The target is the GcrA cell cycle regulator from Nitrobacteraceae.

Target sequence: MLTWTDRLDAKLLKLKKDGLSFAEIAEKMGITRNMALGRFQRISGVVFPSQLERRRMRAAAAKLKKDTQLRKETEIVKKMKAAIAAGTDKGKAMKQAHLAGATYVTIGAVFGISHVRAYQIANGR

Starting binder sequence: QELISFETYMSIMEEQVKDDAKLMKAEHGIEPTKADMEVVYRPFYDKYEAAVLAKQAAEAEEHHHH

Co-folded model of the target and the binder:
Amino acid sequence: MLTWTDRLDAKLLKLKKDGLSFAEIAEKMGITRNMALGRFQRISGVVFPSQLERRRMRAAAAKLKKDTQLRKETEIVKKMKAAIAAGTDKGKAMKQAHLAGATYVTIGAVFGISHVRAYQIANGR
Amino acid sequence: QELISFETYMSIMEEQVKDDAKLMKAEHGIEPTKADMEVVYRPFYDKYEAAVLAKQAAEAEEHHHH
């Protein structure tokens, strides 16, 4: 069990102010990264995200990325269908949808075909 | 001097964001962009900045003659 003194606290604060990571501070002070971080939080009064908050933030980022891609693909598919209805070659429209950012899984689903078959059609098969 | 600078806070948060991006790949099978992580973490950054400003304001109220 490490006993934190004013001297050790001052060293921790100084090293962090000098730009060292908590891993580097831990190495210099002969402690673990978590010990350095935890003490820094206590003496600085700064509260960082908890493990639960970080898990929630990771889930939120994953959802944001998924929702953004879904929205993007919805618009791409809409434009692809309109182009086909207007007479654009199906393979060309599918290729353009892929180049715009839709996956061949999504493109294939529109026509009830596999992503492999969608790729073949888009590339002239 | 008790309160760390916003710059130091951000550098610590960037370490956490890096670790969390790796965990997202393991947990959700996707890799977020830096922009994705920025949007999610932005409220936390803003909360800390507001706390810094509030503490500075409170300290200004107490600086009569120290």

All structures and binding outcomes described here are computed predictions, and none has been measured in an experiment.

## Candidate 1: E15R, L23A, V40L

With E15R and L23A in the binder's first helix and V40L in its second, the modelled interaction gets stronger. The pose shifts, and position 15 trades salt bridges with target K16 and R33 for a hydrogen bond to the backbone of target D18. A23 still meets target R58, while L40 lies against R58 and A61. No single mutation can be credited, and all three enter the working design.

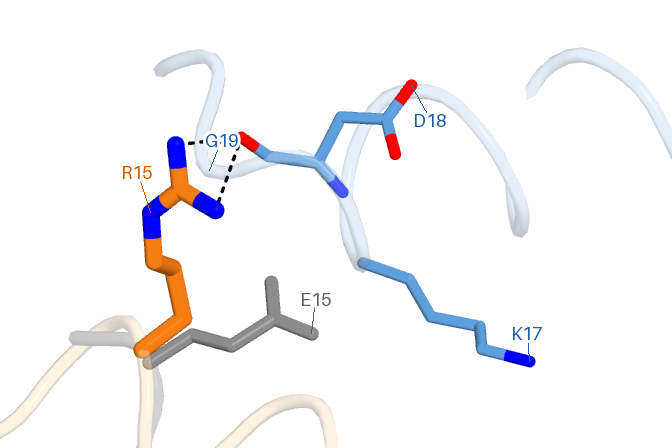
E15R beside target K17, D18 and G19, with the old side chain gray, the new one orange and target residues blue. The close-ups each come from a single predicted structure, whose polar contacts are dashed; the text counts only contacts that most of the models share.

## Candidate 2: L3V, M24A, K47E

L3V in the opening loop, M24A in the first helix and K47E in the second are heavily disfavored by the calculation. The binder cannot be placed reliably, so only the old contacts offer clues. M24 covered target R58, A61 and A62, and K47 paired with target E53. Lost nonpolar contact and repulsion between glutamates are plausible causes.

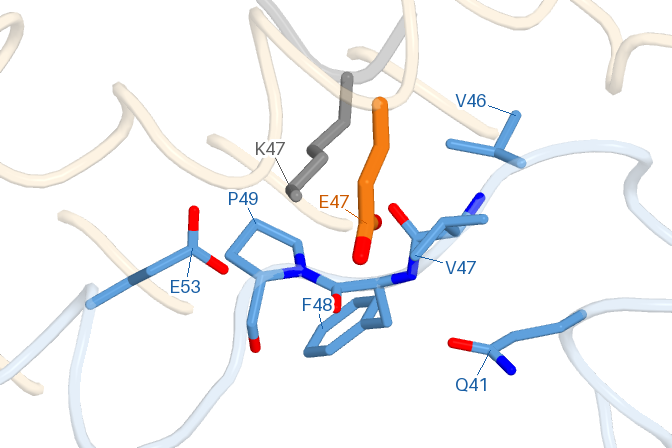
K47E, laid onto the earlier pose, near target V47, P49 and E53.

## Candidate 3: I4V, D20V, A23N

The modelled interaction weakens when I4V in the opening loop accompanies D20V and A23N in the first helix. Binder D20 formed salt bridges with target R54 and R58. Valine still touches both but cannot balance their charge, a likely cost. In the shifted pose, position 4 also loses its backbone hydrogen bond with target S44, while N23 stays against target R58.

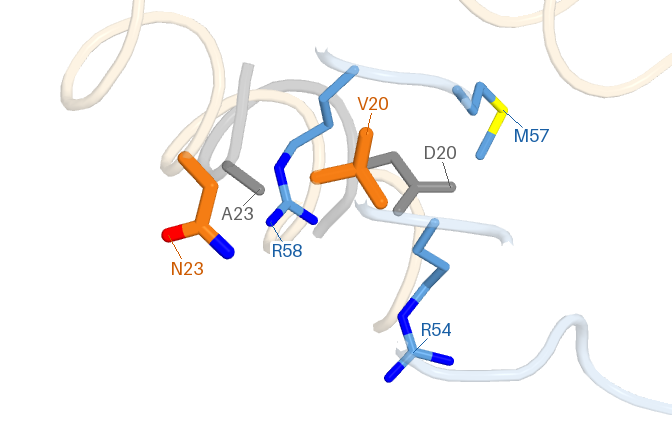
D20V and A23N with target R54, M57 and R58.

## Candidate 4: R15D, H28L, P32A

The calculation favors R15D and H28L in the first helix together with P32A in the connecting loop. The pose moves, and D15 forms a salt bridge with target R33, suggesting that an acid suits this basic neighborhood. L28 rests against target R58 and A62, whereas position 32 has no lasting contact before or after. All three join the working design, their separate contributions unknown.

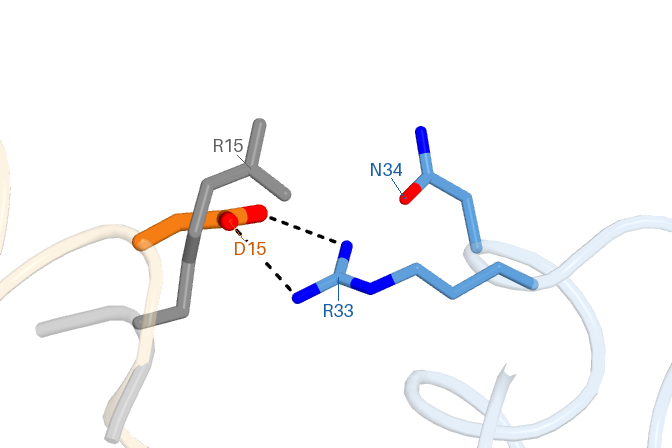
R15D with target R33 and N34.

## Candidate 5: I4A, G29Q, I30L

The loop mutations I4A, G29Q and I30L make the modelled interaction much weaker. Alanine loses the contact I4 made with target V46. I30 lay against target A62 and K65, but leucine only grazes K65, and Q29 finds no steady partner. Poorer packing at both ends of the first helix may be responsible, as may the loss of a flexible glycine in the turn.

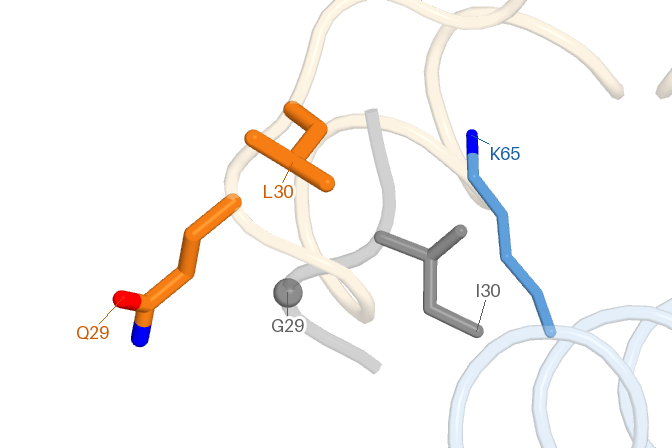
I30L and G29Q near target K65.

## Candidate 6: E14D

On its own, E14D in the first helix is disfavored by the calculation. Glutamate formed a salt bridge with target R33, whereas aspartate merely brushes target K16. The charge is unchanged, so the loss of one methylene group of reach probably matters. Binder I4 and T8 also lose contacts, and a new bridge from binder E27 to target R58 does not compensate.

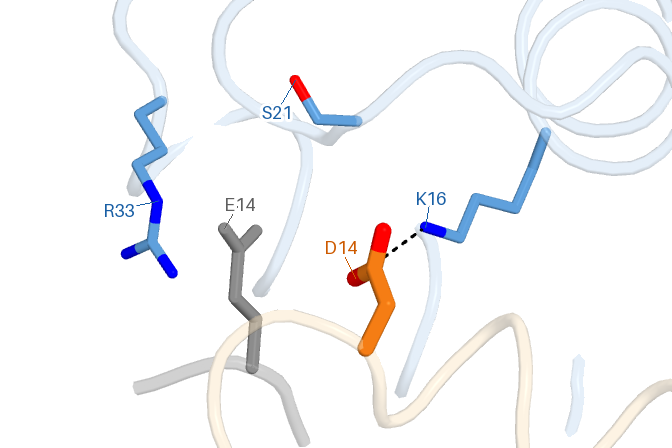
E14D with target K16, S21 and R33.

## Candidate 7: L40V

L40V restores the starting valine in the second helix, and the modelled interaction gets stronger. The smaller side chain keeps its contact with target M57 and exchanges A61 for R58. Binder E27 gains a salt bridge with target R58, and binder D36 settles against target K65. Valine may let the surrounding surfaces fit better, and it stays in the working design.

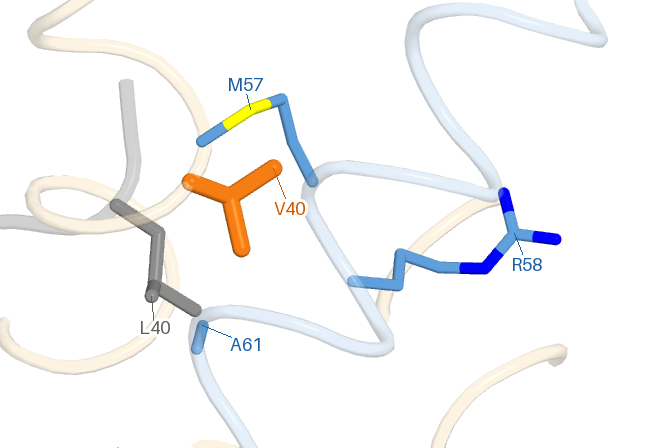
L40V with target M57, R58 and A61.

## Candidate 8: D15A, L28M, V40K

Combining D15A and L28M in the first helix with V40K in the second gives a weaker modelled interaction. Alanine gives up the salt bridge with target R33, and binder E27 loses its bridge to target R58. K40 still meets target M57 but brings positive charge to an already basic helix. These changes appear to outweigh the closer contact of M28 with target R58 and A62.

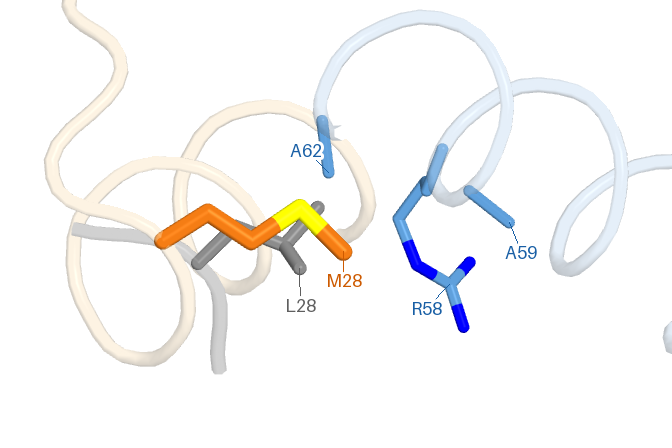
L28M with target R58, A59 and A62.

## Candidate 9: I4V, E14D, Q16L

I4V in the opening loop, with E14D and Q16L in the first helix, leaves the modelled interaction about the same. Position 4 releases target F40 and S44, and position 14 again loses target R33. L16 preserves the glutamine's contacts, including a backbone hydrogen bond to target R54, and adds target P49. This and new hydrogen bonds from binder I12 and D15 may offset the losses. The working design is unchanged.

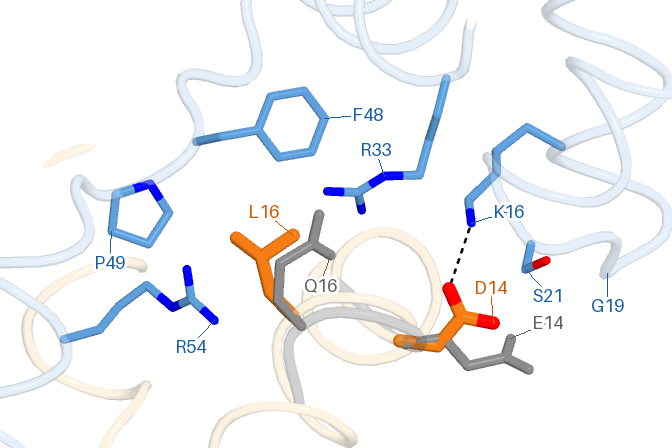
Q16L and E14D among target residues including K16, R33, F48, P49 and R54.

## Candidate 10: Y9W, D20E, T33S

The calculation strongly disfavors Y9W and D20E in the first helix combined with T33S in the connecting loop. Their own contacts do not explain this: W9 still meets target V46, E20 bridges target R54 and R58, and S33 skims target K65. Elsewhere, binder I12, E14 and Q16 lose target Q41, R33 and F48 respectively, so the larger side chains may disturb the helix's fit.

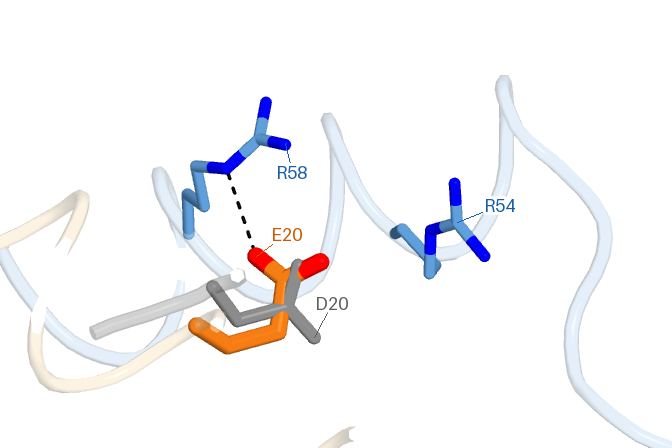
D20E with target R54 and R58.

## Candidate 11: S11F, D20Y, E31Q

A far weaker modelled interaction follows from S11F and D20Y in the first helix plus E31Q in the connecting loop. No dependable arrangement of the complex emerges. Bulky rings replace a serine that hydrogen-bonded to target K16 and an aspartate that paired with target R54 and R58, so crowding and lost polar contacts are both plausible. E31 had no regular target partner.

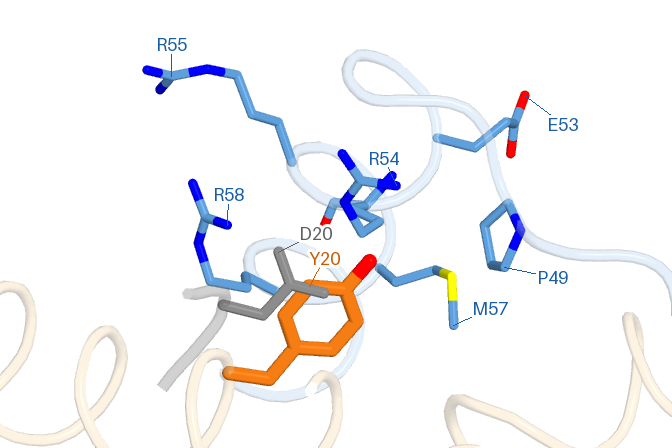
D20Y near target residues including E53, R54, M57 and R58.

## Candidate 12: E14D, E27L, V39L

E14D and E27L in the first helix, along with V39L in the second, weaken the modelled interaction greatly. Positions 14 and 27 lose their salt bridges with target R33 and R58 respectively, and binder S11 loses its hydrogen bond to target K16. Position 39 moves from target A61 to L64. The combined polar losses seem the likeliest explanation.

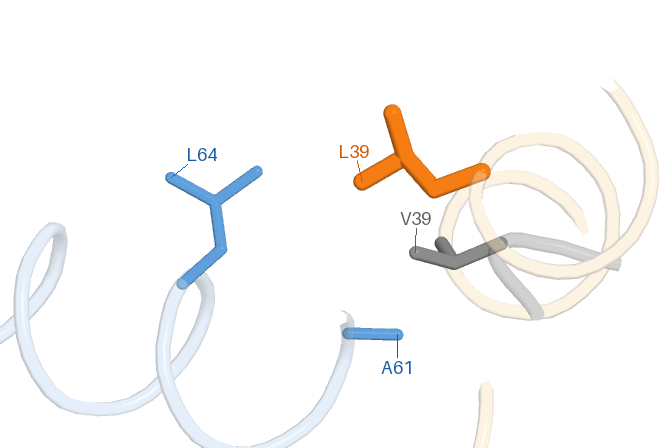
V39L with target A61 and L64.

## Candidate 13: I12W, D15Y, M24V

The first-helix mutations I12W, D15Y and M24V are sharply disfavored by the calculation. I12 nestled among target F22, F40, Q41, V46 and F48. Tryptophan retains only F40 and V46, suggesting that it is too large for this mostly nonpolar site. Y15 also forfeits the salt bridge with target R33, while V24 remains against target R58.

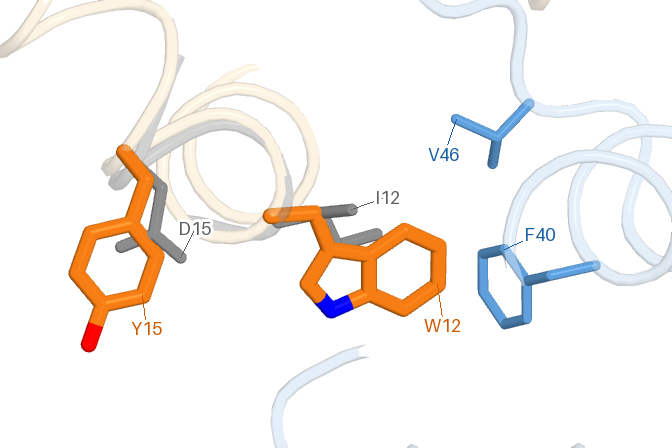
I12W and D15Y with target F40 and V46.

## Candidate 14: M13F, E27T, D36N

With M13F and E27T in the first helix and D36N in the second, the modelled interaction gets much weaker. M13 touched target F48 and P49; in a shifted pose, phenylalanine spreads across F22, L37, V46, V47 and F48. However, T27 and N36 lose the salt bridges to target R58 and K65 respectively. Broader nonpolar contact apparently cannot make up for those losses and the displacement.

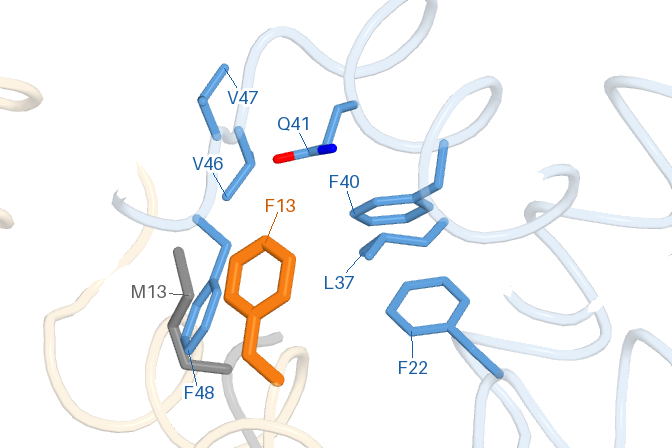
M13F among target residues including F22, L37, V46 and F48.

## Candidate 15: E2I, I4V, S11D

The calculation is largely indifferent to E2I and I4V in the opening loop together with S11D in the first helix. I2 gains contact with target I43 and S44, while V4 keeps target F40 but loses S44. D11 replaces the hydrogen bond to target K16 with a salt bridge. The added contacts bring no clear predicted benefit, and the mutations are not kept.

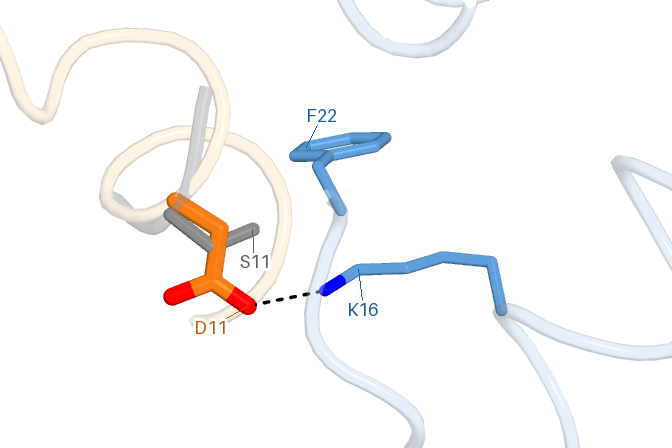
S11D with target K16 and F22.

## Candidate 16: I4L, Y9A, I12E

I4L in the opening loop, joined by Y9A and I12E in the first helix, leaves the modelled interaction far weaker. E12 pairs with target K16 and still touches F22, but abandons F40, Q41, V46 and F48. A9 also loses target V46, and L4 retains only target F40. A salt bridge is probably poor compensation for uncovering this hydrophobic patch.

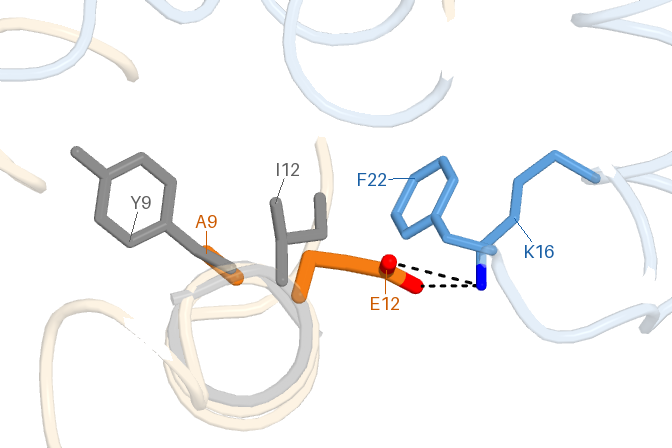
I12E and Y9A with target K16 and F22.

## Candidate 17: M13V, E14P, D15R

M13V, E14P and D15R, consecutive mutations in the first helix, are strongly disfavored by the calculation. V13 keeps target F48 but loses P49, and neither P14 nor R15 pairs with target R33. Proline may also distort the helix. R15 was accommodated in candidate 1, where E14 was present, so removing both acids may matter more than the arginine itself.

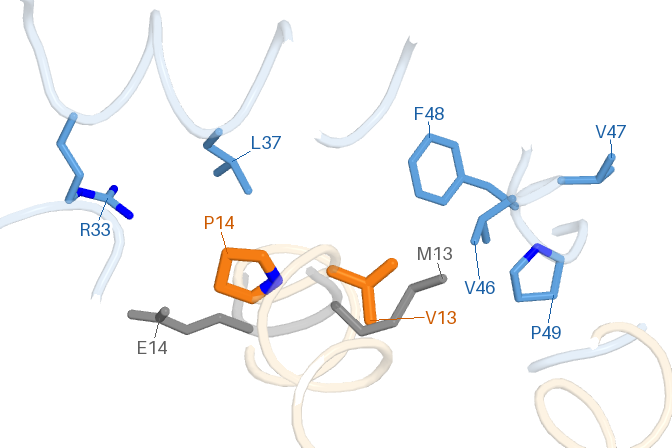
M13V and E14P near target residues including R33, L37, F48 and P49.

## The resulting design

The best design overall is candidate 7: QELISFETYMSIMEDQVKDDAKAMKAELGIEATKADMEVVYRPFYDKYEAAVLAKQAAEAEEHHHH

It differs from the start by E15D, L23A, H28L and P32A. Its modelled interaction is much stronger, and its interface is predicted with confidence.

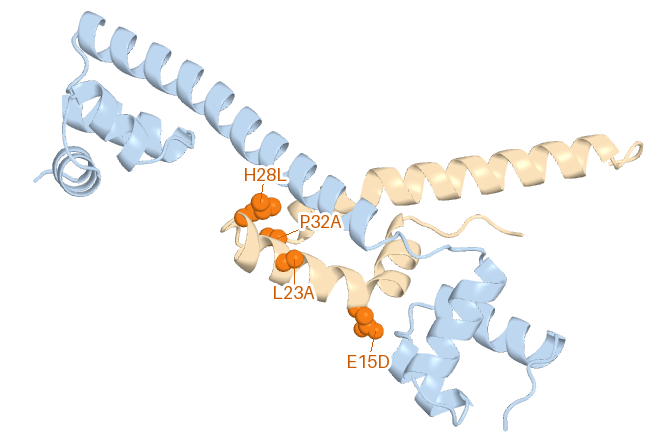
The final complex, with the target pale blue, the binder pale orange and side chains that differ from the start as orange spheres.

## What the target wants

The predictions favor a hydrophobic anchor accompanied by well-placed acids. Binder I12 supplies a medium-sized aliphatic group to target F22, F40, V46 and F48, flanked by binder I4, Y9 and M13. On the second helix, binder V40 and F44 cover target M57, with valine preferred to leucine at position 40.

The binder's acids match the target's basic residues: E14 and D15 pair with target R33, D20 with target R54 and R58, E27 with target R58, and D36 with target K65. Length appears to matter as well as charge, since glutamate is favored over aspartate at position 14.

Most mutations come in groups, so individual blame is uncertain. Even so, the predictions argue against neutralizing these acids, placing a charge or a bulky ring at binder position 12, enlarging D20, or putting proline in the first helix.